# Designing a minibinder for an AsnC/Lrp ligand binding domain

The target was the transcription regulator AsnC/Lrp ligand binding domain-containing protein from the TACK group.

Target sequence: MTMKVYLGLFCKVGTPRKVLKALLNLNIPRGDIFLLFGTIDILIEFEKLKNLDEFIEKWFKPITMIGADEGLIVETLTLIVGQEGPSYAEIPFALIFVNTKPSAFEDVRRSVLAIPEVLSADHVFGPYDIVCHVRARDRVDLERVLLSIQTSGSDIQRTLTCIVKEVY

Starting binder sequence: MSEKELIRQVLINNIYSLYVFAKIKRKAGKPNMDEILEKIRELLEAVKEDDFDYYEIRDRYFKIRAELRRV

A model of the two together, with the target as the first chain:
Amino acid sequence: MTMKVYLGLFCKVGTPRKVLKALLNLNIPRGDIFLLFGTIDILIEFEKLKNLDEFIEKWFKPITMIGADEGLIVETLTLIVGQEGPSYAEIPFALIFVNTKPSAFEDVRRSVLAIPEVLSADHVFGPYDIVCHVRARDRVDLERVLLSIQTSGSDIQRTLTCIVKEVY
Amino acid sequence: MSEKELIRQVLINNIYSLYVFAKIKRKAGKPNMDEILEKIRELLEAVKEDDFDYYEIRDRYFKIRAELRRV
């Protein structure tokens, strides 16, 4: 019985790499750490957690204290994975966070997974419903992919797109 | 833990992050933070009710976040 959690960090301007350096010195049970362009600066894929209490007490609380005297982390986003998408073996170009109308997330998730450029799509609990991992050739191509996602179903209410800068 | 309790706890964690952010902005002298902090407290109380509505809480979360980010 294990849990996967996404933790997004919103950092003080100019400081994401300083925060990332501190994160890499921790022995986090994780998949990737994404350094992002856009609203969210860093996204951490926690894996093999026993439960939410372990996440909060052992990892979340200490991480939010990184550079607290300097105000390095100003906001966080926590998403608990309900259903994982397929595995894939490449670096995604972007992560796209999706809100759907109530009760529509399963149909929307299935529809976006049918898009060739969507490498994976997790159903999550929290402020968003779906985390899409997407490939694209460049930013122009990403706009085409985003349009495909937004038109895959009329039940999408909100998207947030973060371009992947680096993966650790 | 039930799915509803898991959802409650993840929402509390996200709402509390807004509370902390608002307190930081208040300490920095940003206007209207007492009003925003009260909205956040009310939302924290709402999510703790036995029969909270997941989608209502999320809508309020994003509205408060938008207010907080505009200041």

All structures and all shifts in binding described here were computed, and none was checked by experiment.

## The ends of binder helix 1 and the target's P102 loop

The first trial, I7T in binder helix 1, was predicted to diminish binding relative to the starting design. Isoleucine had rested against the target's F125, whereas threonine only grazed it. A polar, β-branched residue may have been ill-suited to a helix beside an aromatic ring. The starting design remained the running best.

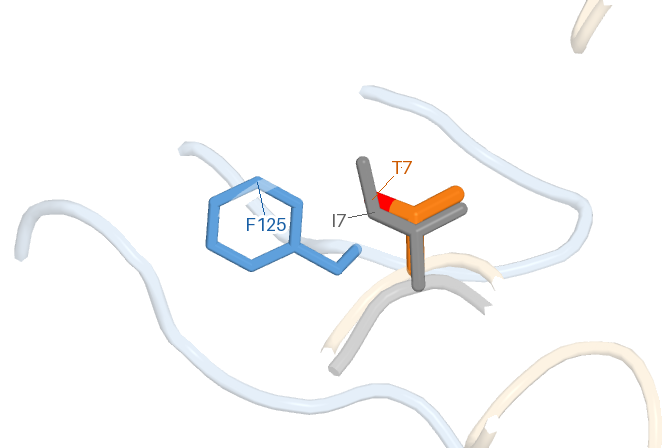
I7T beside the target's F125, with the old side chain gray, the new one orange and target residues blue, as in all close-ups. Throughout, dashed lines are the polar contacts of just the one model drawn; a bond that most other predictions lack is treated as absent in the text.

Trial 2 introduced I24R further along helix 1, and the design was more likely to bind, by the model. Isoleucine had made no lasting contact, but arginine reached the target's G71, while binder L6 picked up the target's M3. The longer, flexible side chain probably suited this rim position by extending the interface. This design became the running best.

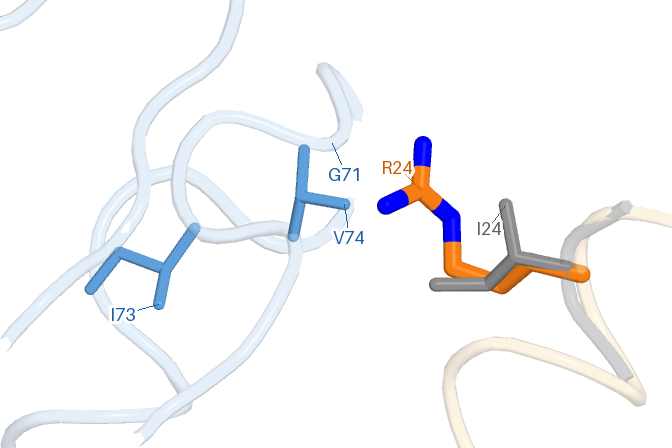
I24R with the target's G71, I73 and V74.

In trial 3, Y55H in binder helix 3 left predicted binding about the same. Histidine lay against the target's P102 as tyrosine had, suggesting that either flat ring could cover the proline. The change was not kept.

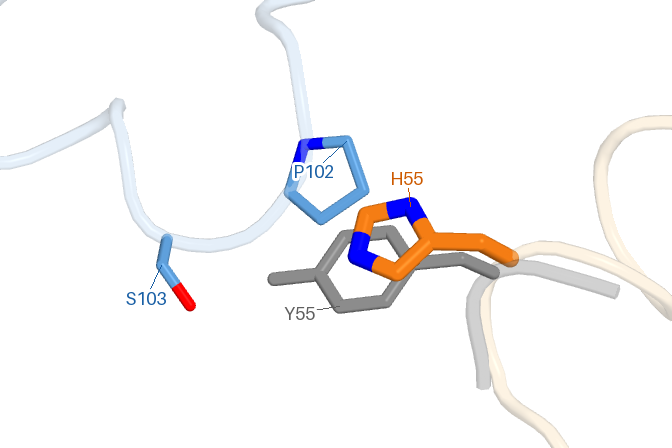
Y55H with the target's P102 and S103.

## Around the target's F125 and P127

Trial 4 combined E3F, I7W, Y61N and R69T, which together were predicted to diminish binding greatly. Both new aromatic residues still met the target's F125. In helix 3, however, asparagine gave up the contact with the target's P127, and threonine lost the salt bridge to its E75. Either loss could have mattered, as could crowding around F125, and the set was discarded.

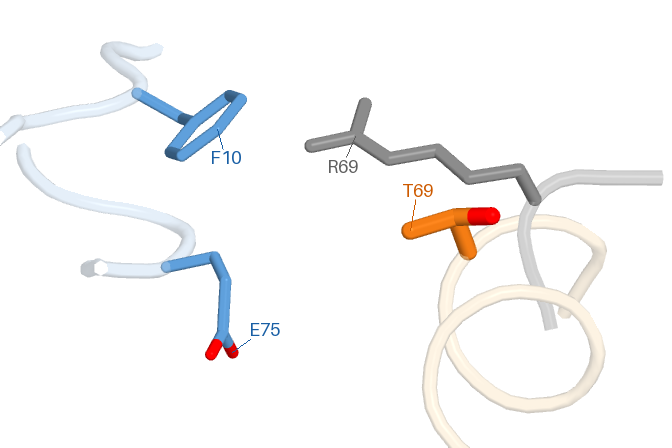
R69T with the target's F10 and E75.

With I7V, F21Y, Y55M and F62L, the design in trial 5 was less likely to bind, by the model. The first three retained their target partners, F125, V74 and P102 respectively. Leucine only brushed the target's P127 and R158, and binder N13 lost its hydrogen bond to the target's T78. No single change could be blamed, and none was retained.

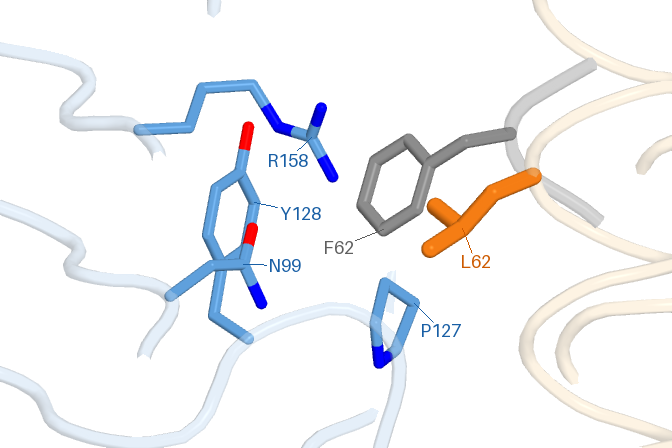
F62L with the target's N99, P127, Y128 and R158.

Trial 6 brought together V10G, Y55H, Y61F and R65Q and was predicted to diminish binding. Valine had nestled among the target's T78, I80 and F125, which glycine scarcely reached, and glutamine replaced the salt bridge to the target's E75 with a hydrogen bond. Both ring substitutions kept their proline contacts. Glycine's poor helix propensity and the lost charge were plausible causes, and the running best stood.

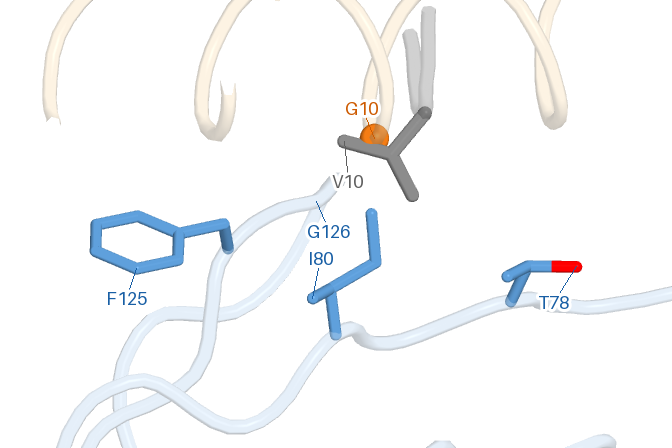
V10G with the target's T78, I80, F125 and G126.

I7A, tried alone in trial 7, had little effect on predicted binding and was not adopted. Like threonine, alanine hardly touched the target's F125, so reduced contact could not by itself explain the first trial. Threonine's hydroxyl group or weaker helix propensity was the likelier difficulty.

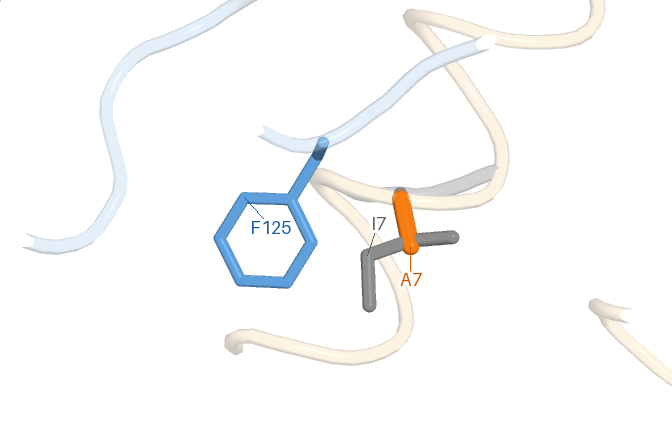
I7A with the target's F125.

Trial 8 made the changes V10A, S17A, Y54A and A66D, and the set was predicted to boost binding. Alanine at position 10 still met the target's I80 and F125. Binder position 17 gave up its hydrogen bonds to the target's T76, position 54 lost one to the backbone of G126, and D66 stayed clear of the target.

Meanwhile, binder L6, N13 and Y16 gained contacts with the target's F125, T78 and F60, respectively. Smaller, helix-favoring side chains may have let helix 1 settle more closely, although no change could be credited individually. All four joined I24R in the new running best.

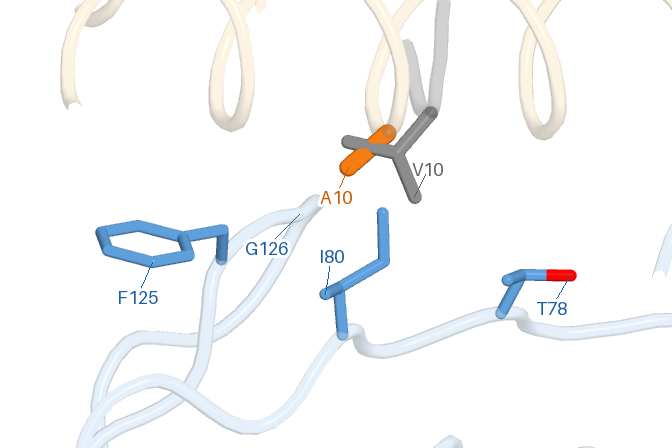
V10A with the target's T78, I80, F125 and G126.

## Binder helix 3 and the target's G126–D129 loop

Predicted binding was essentially unchanged by R58K in trial 9. Lysine preserved arginine's contact with the target's P127 and its salt bridge to D129, and added a hydrogen bond to the backbone of G126. Either long, positive side chain appeared adequate, and arginine stayed.

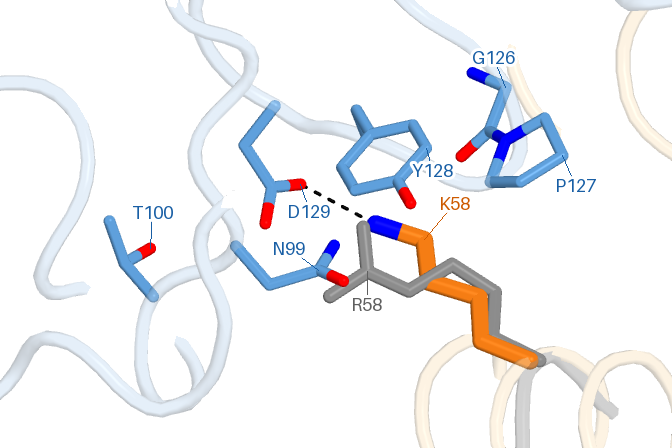
R58K with the target's G126, P127, Y128 and D129.

Trial 10 combined I7A, A17S, R58K and Y61W, and the design was about as likely to bind as the running best, by the model. Serine restored the hydrogen bonds to the target's T76, while the other new residues kept their target partners, tryptophan lying on P127. Binder F21, however, lost touch with the target's T64, I73 and T76. Gains and losses may have cancelled, and nothing was carried forward.

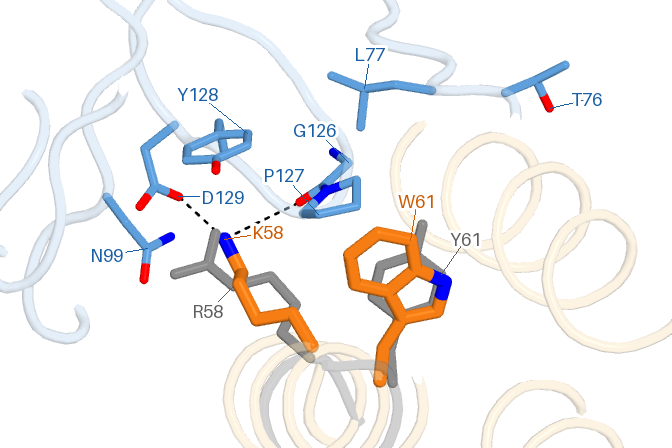
R58K and Y61W with the target's T76, G126, P127 and D129.

## The target's V74–T78 strand and its neighbors

In trial 11, E3P, A17G, Y55F and R65L were predicted to diminish binding sharply. Proline and phenylalanine maintained the contacts with the target's F125 and P102, but leucine largely withdrew from its E75, and glycine only skimmed its T76. Binder F21 lost the same contacts as in trial 10, so that loss alone was an unlikely explanation. Proline and glycine may have unsettled helix 1, and the set was dropped.

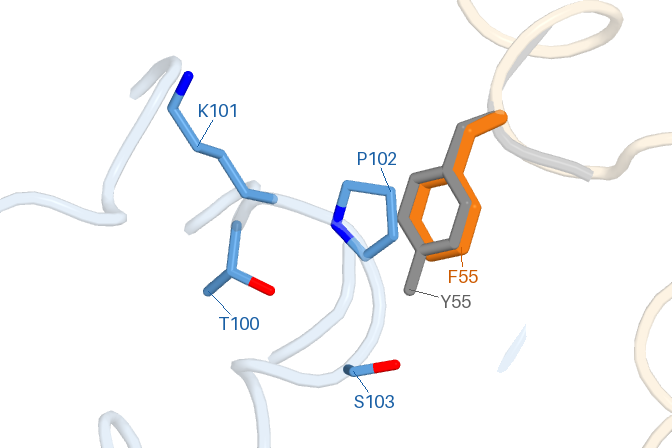
Y55F with the target's T100, K101, P102 and S103.

F21I made the design in trial 12 less likely to bind, by the model. In the running best, phenylalanine spread across the target's T64 and I73 through T76, whereas isoleucine reached only E75. Binder N13, Y16 and R24 also lost contacts, including R24's hydrogen bond to the backbone of the target's T64. The broad ring evidently helped seat this part of helix 1, and it was kept.

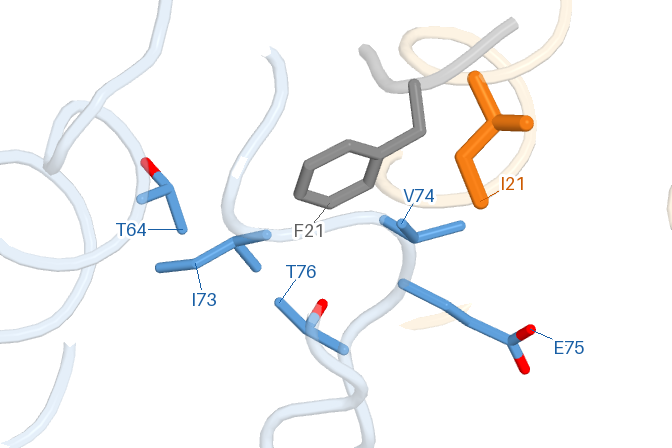
F21I with the target's T64, I73, V74, E75 and T76.

Trial 13 introduced A10K, R24T, R58H and F62I, leaving a design far less likely to bind, by the model. The binder could not be placed reliably, so its new contacts were unknown. Lysine put a long, charged side chain where alanine had faced the target's nonpolar I80 and F125, and the loss of both arginines endangered the bonds to its T64 and D129. These remained conjectures, and the running best was unchanged.

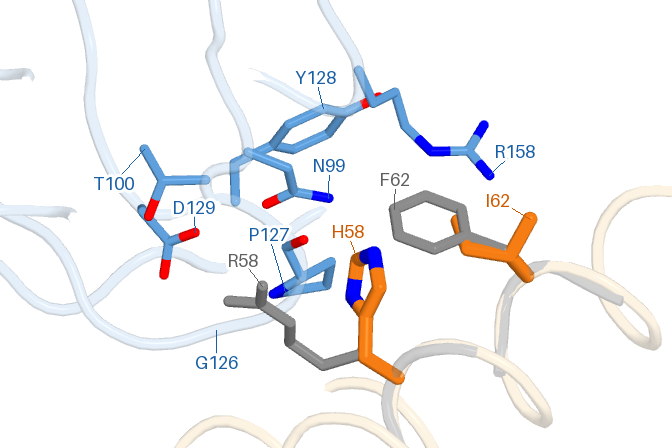
R58H and F62I, laid onto the earlier design's pose, with the target's P127, Y128, D129 and R158.

Y61F, in trial 14, neither boosted nor diminished predicted binding appreciably. Phenylalanine covered the target's P127 as tyrosine had, implying that the hydroxyl group contributed little. Tyrosine was retained.

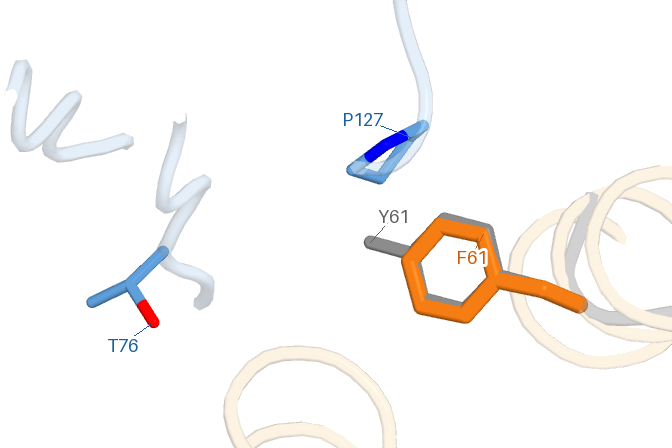
Y61F with the target's T76 and P127.

Trial 15 tested R69L in helix 3, which was predicted to diminish binding. The salt bridge to the target's E75 disappeared, and leucine instead leaned on the target's F10, as did binder R65. The new nonpolar contacts apparently did not compensate for the lost charge pair, a reading also consistent with R69T in trial 4. Arginine stayed in place.

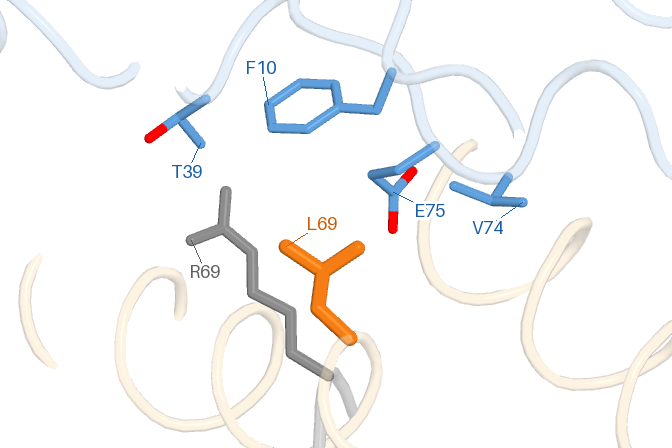
R69L with the target's F10, T39, V74 and E75.

The changes in trial 16 were L6I, N14V, Y16L and F62E, and a large fall in binding was predicted. No trustworthy arrangement of the complex emerged. In the running best, binder N14 hydrogen-bonded to the backbone of the target's T78, which valine's side chain could not do, and L6 and Y16 rested on the target's F125 and F60. Glutamate also introduced a charge near the target's P127. The causes could not be separated, and all four changes were set aside.

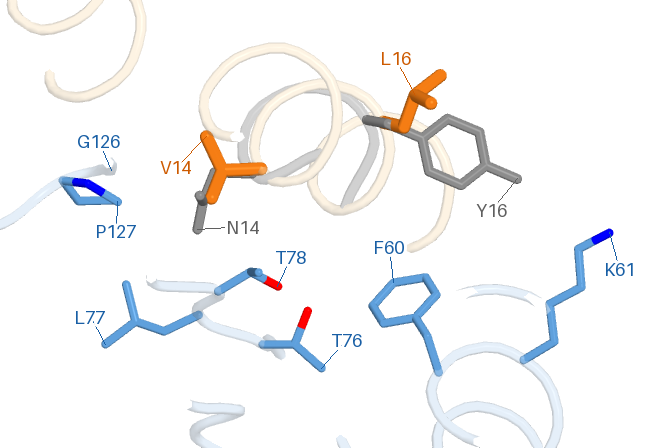
N14V and Y16L with the target's F60, T76, T78 and P127.

## The flanks of the target's F125–Y128 segment

E3D, near the start of helix 1, left predicted binding about level in trial 17. Aspartate still touched the target's F125, suggesting that the length of this acidic side chain mattered little. The change was not taken up.

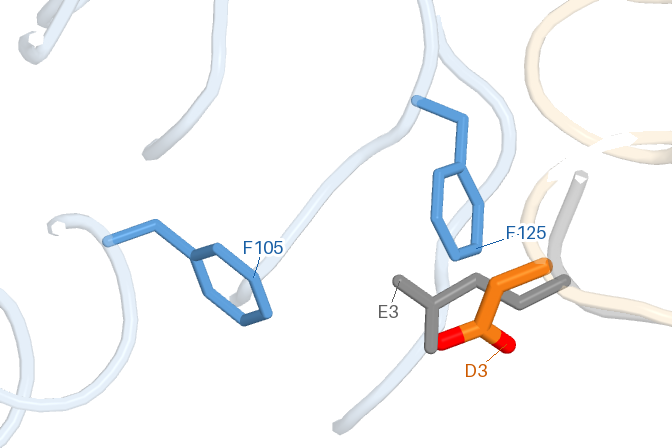
E3D with the target's F105 and F125.

In trial 18, F62S gave a design about as likely to bind as the running best, by the model. Serine abandoned phenylalanine's contacts with the target's P127, Y128 and R158, so the contacts did not explain the result. The ring appeared dispensable, which weakened the case for blaming its loss in trials 5, 13 and 16. The running best stood.

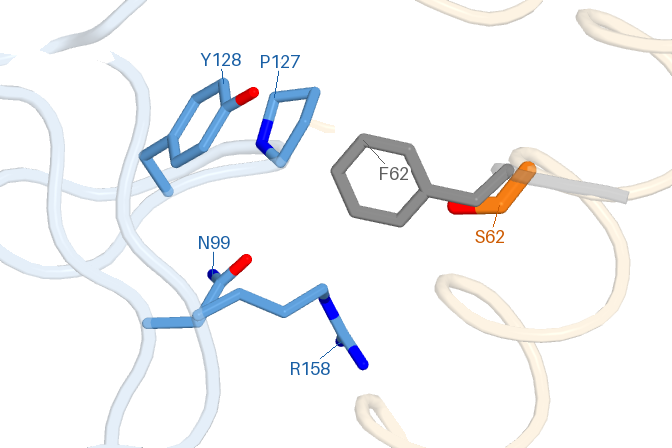
F62S with the target's N99, P127, Y128 and R158.

## What the target wants from a binder

The best design overall came from trial 8 and carried V10A, S17A, I24R, Y54A and A66D. It was far more likely to bind than the starting design, by the model, and its interface was predicted with confidence.

Final binder sequence: MSEKELIRQALINNIYALYVFAKRKRKAGKPNMDEILEKIRELLEAVKEDDFDAYEIRDRYFKIRDELRRV

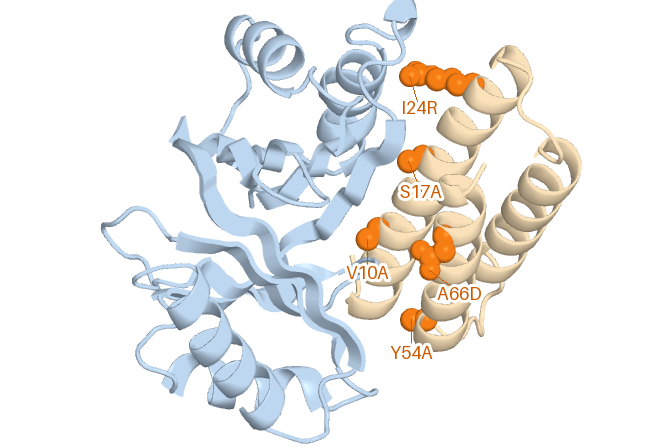
The final complex, with the target pale blue, the binder pale orange and side chains that differ from the start shown as orange spheres.

The predictions favored a binder whose helix 1 lay along the target's V74–T78 strand and whose helix 3 covered the P127 loop. Single changes gave the clearest support to three binder positions: a broad aromatic ring at 21 over that strand, a long arginine at 24 reaching toward the target's T64 and G71, and a positive charge at 69 opposite its E75.

Alanines at binder positions 10, 17 and 54 were favored as part of a group. Binder N13 and N14, hydrogen-bonded to the target's T78, and R65, beside its E75, also appeared worth preserving, although none was tested alone. The models accepted arginine or lysine at 58 opposite the target's D129, and more than one kind of ring at 55 and 61 against its prolines. Binder positions 3, 7 and 62 tolerated aspartate, alanine and serine, respectively.

The predictions argued against threonine at binder position 7, isoleucine at 21 and trading the salt bridge at 69 for nonpolar contact. With less certainty, because these came only in combinations, they also disfavored glycine or proline in helix 1, bulky aromatics crowded around the target's F125, lysine at position 10 and the loss of the asparagine at 14.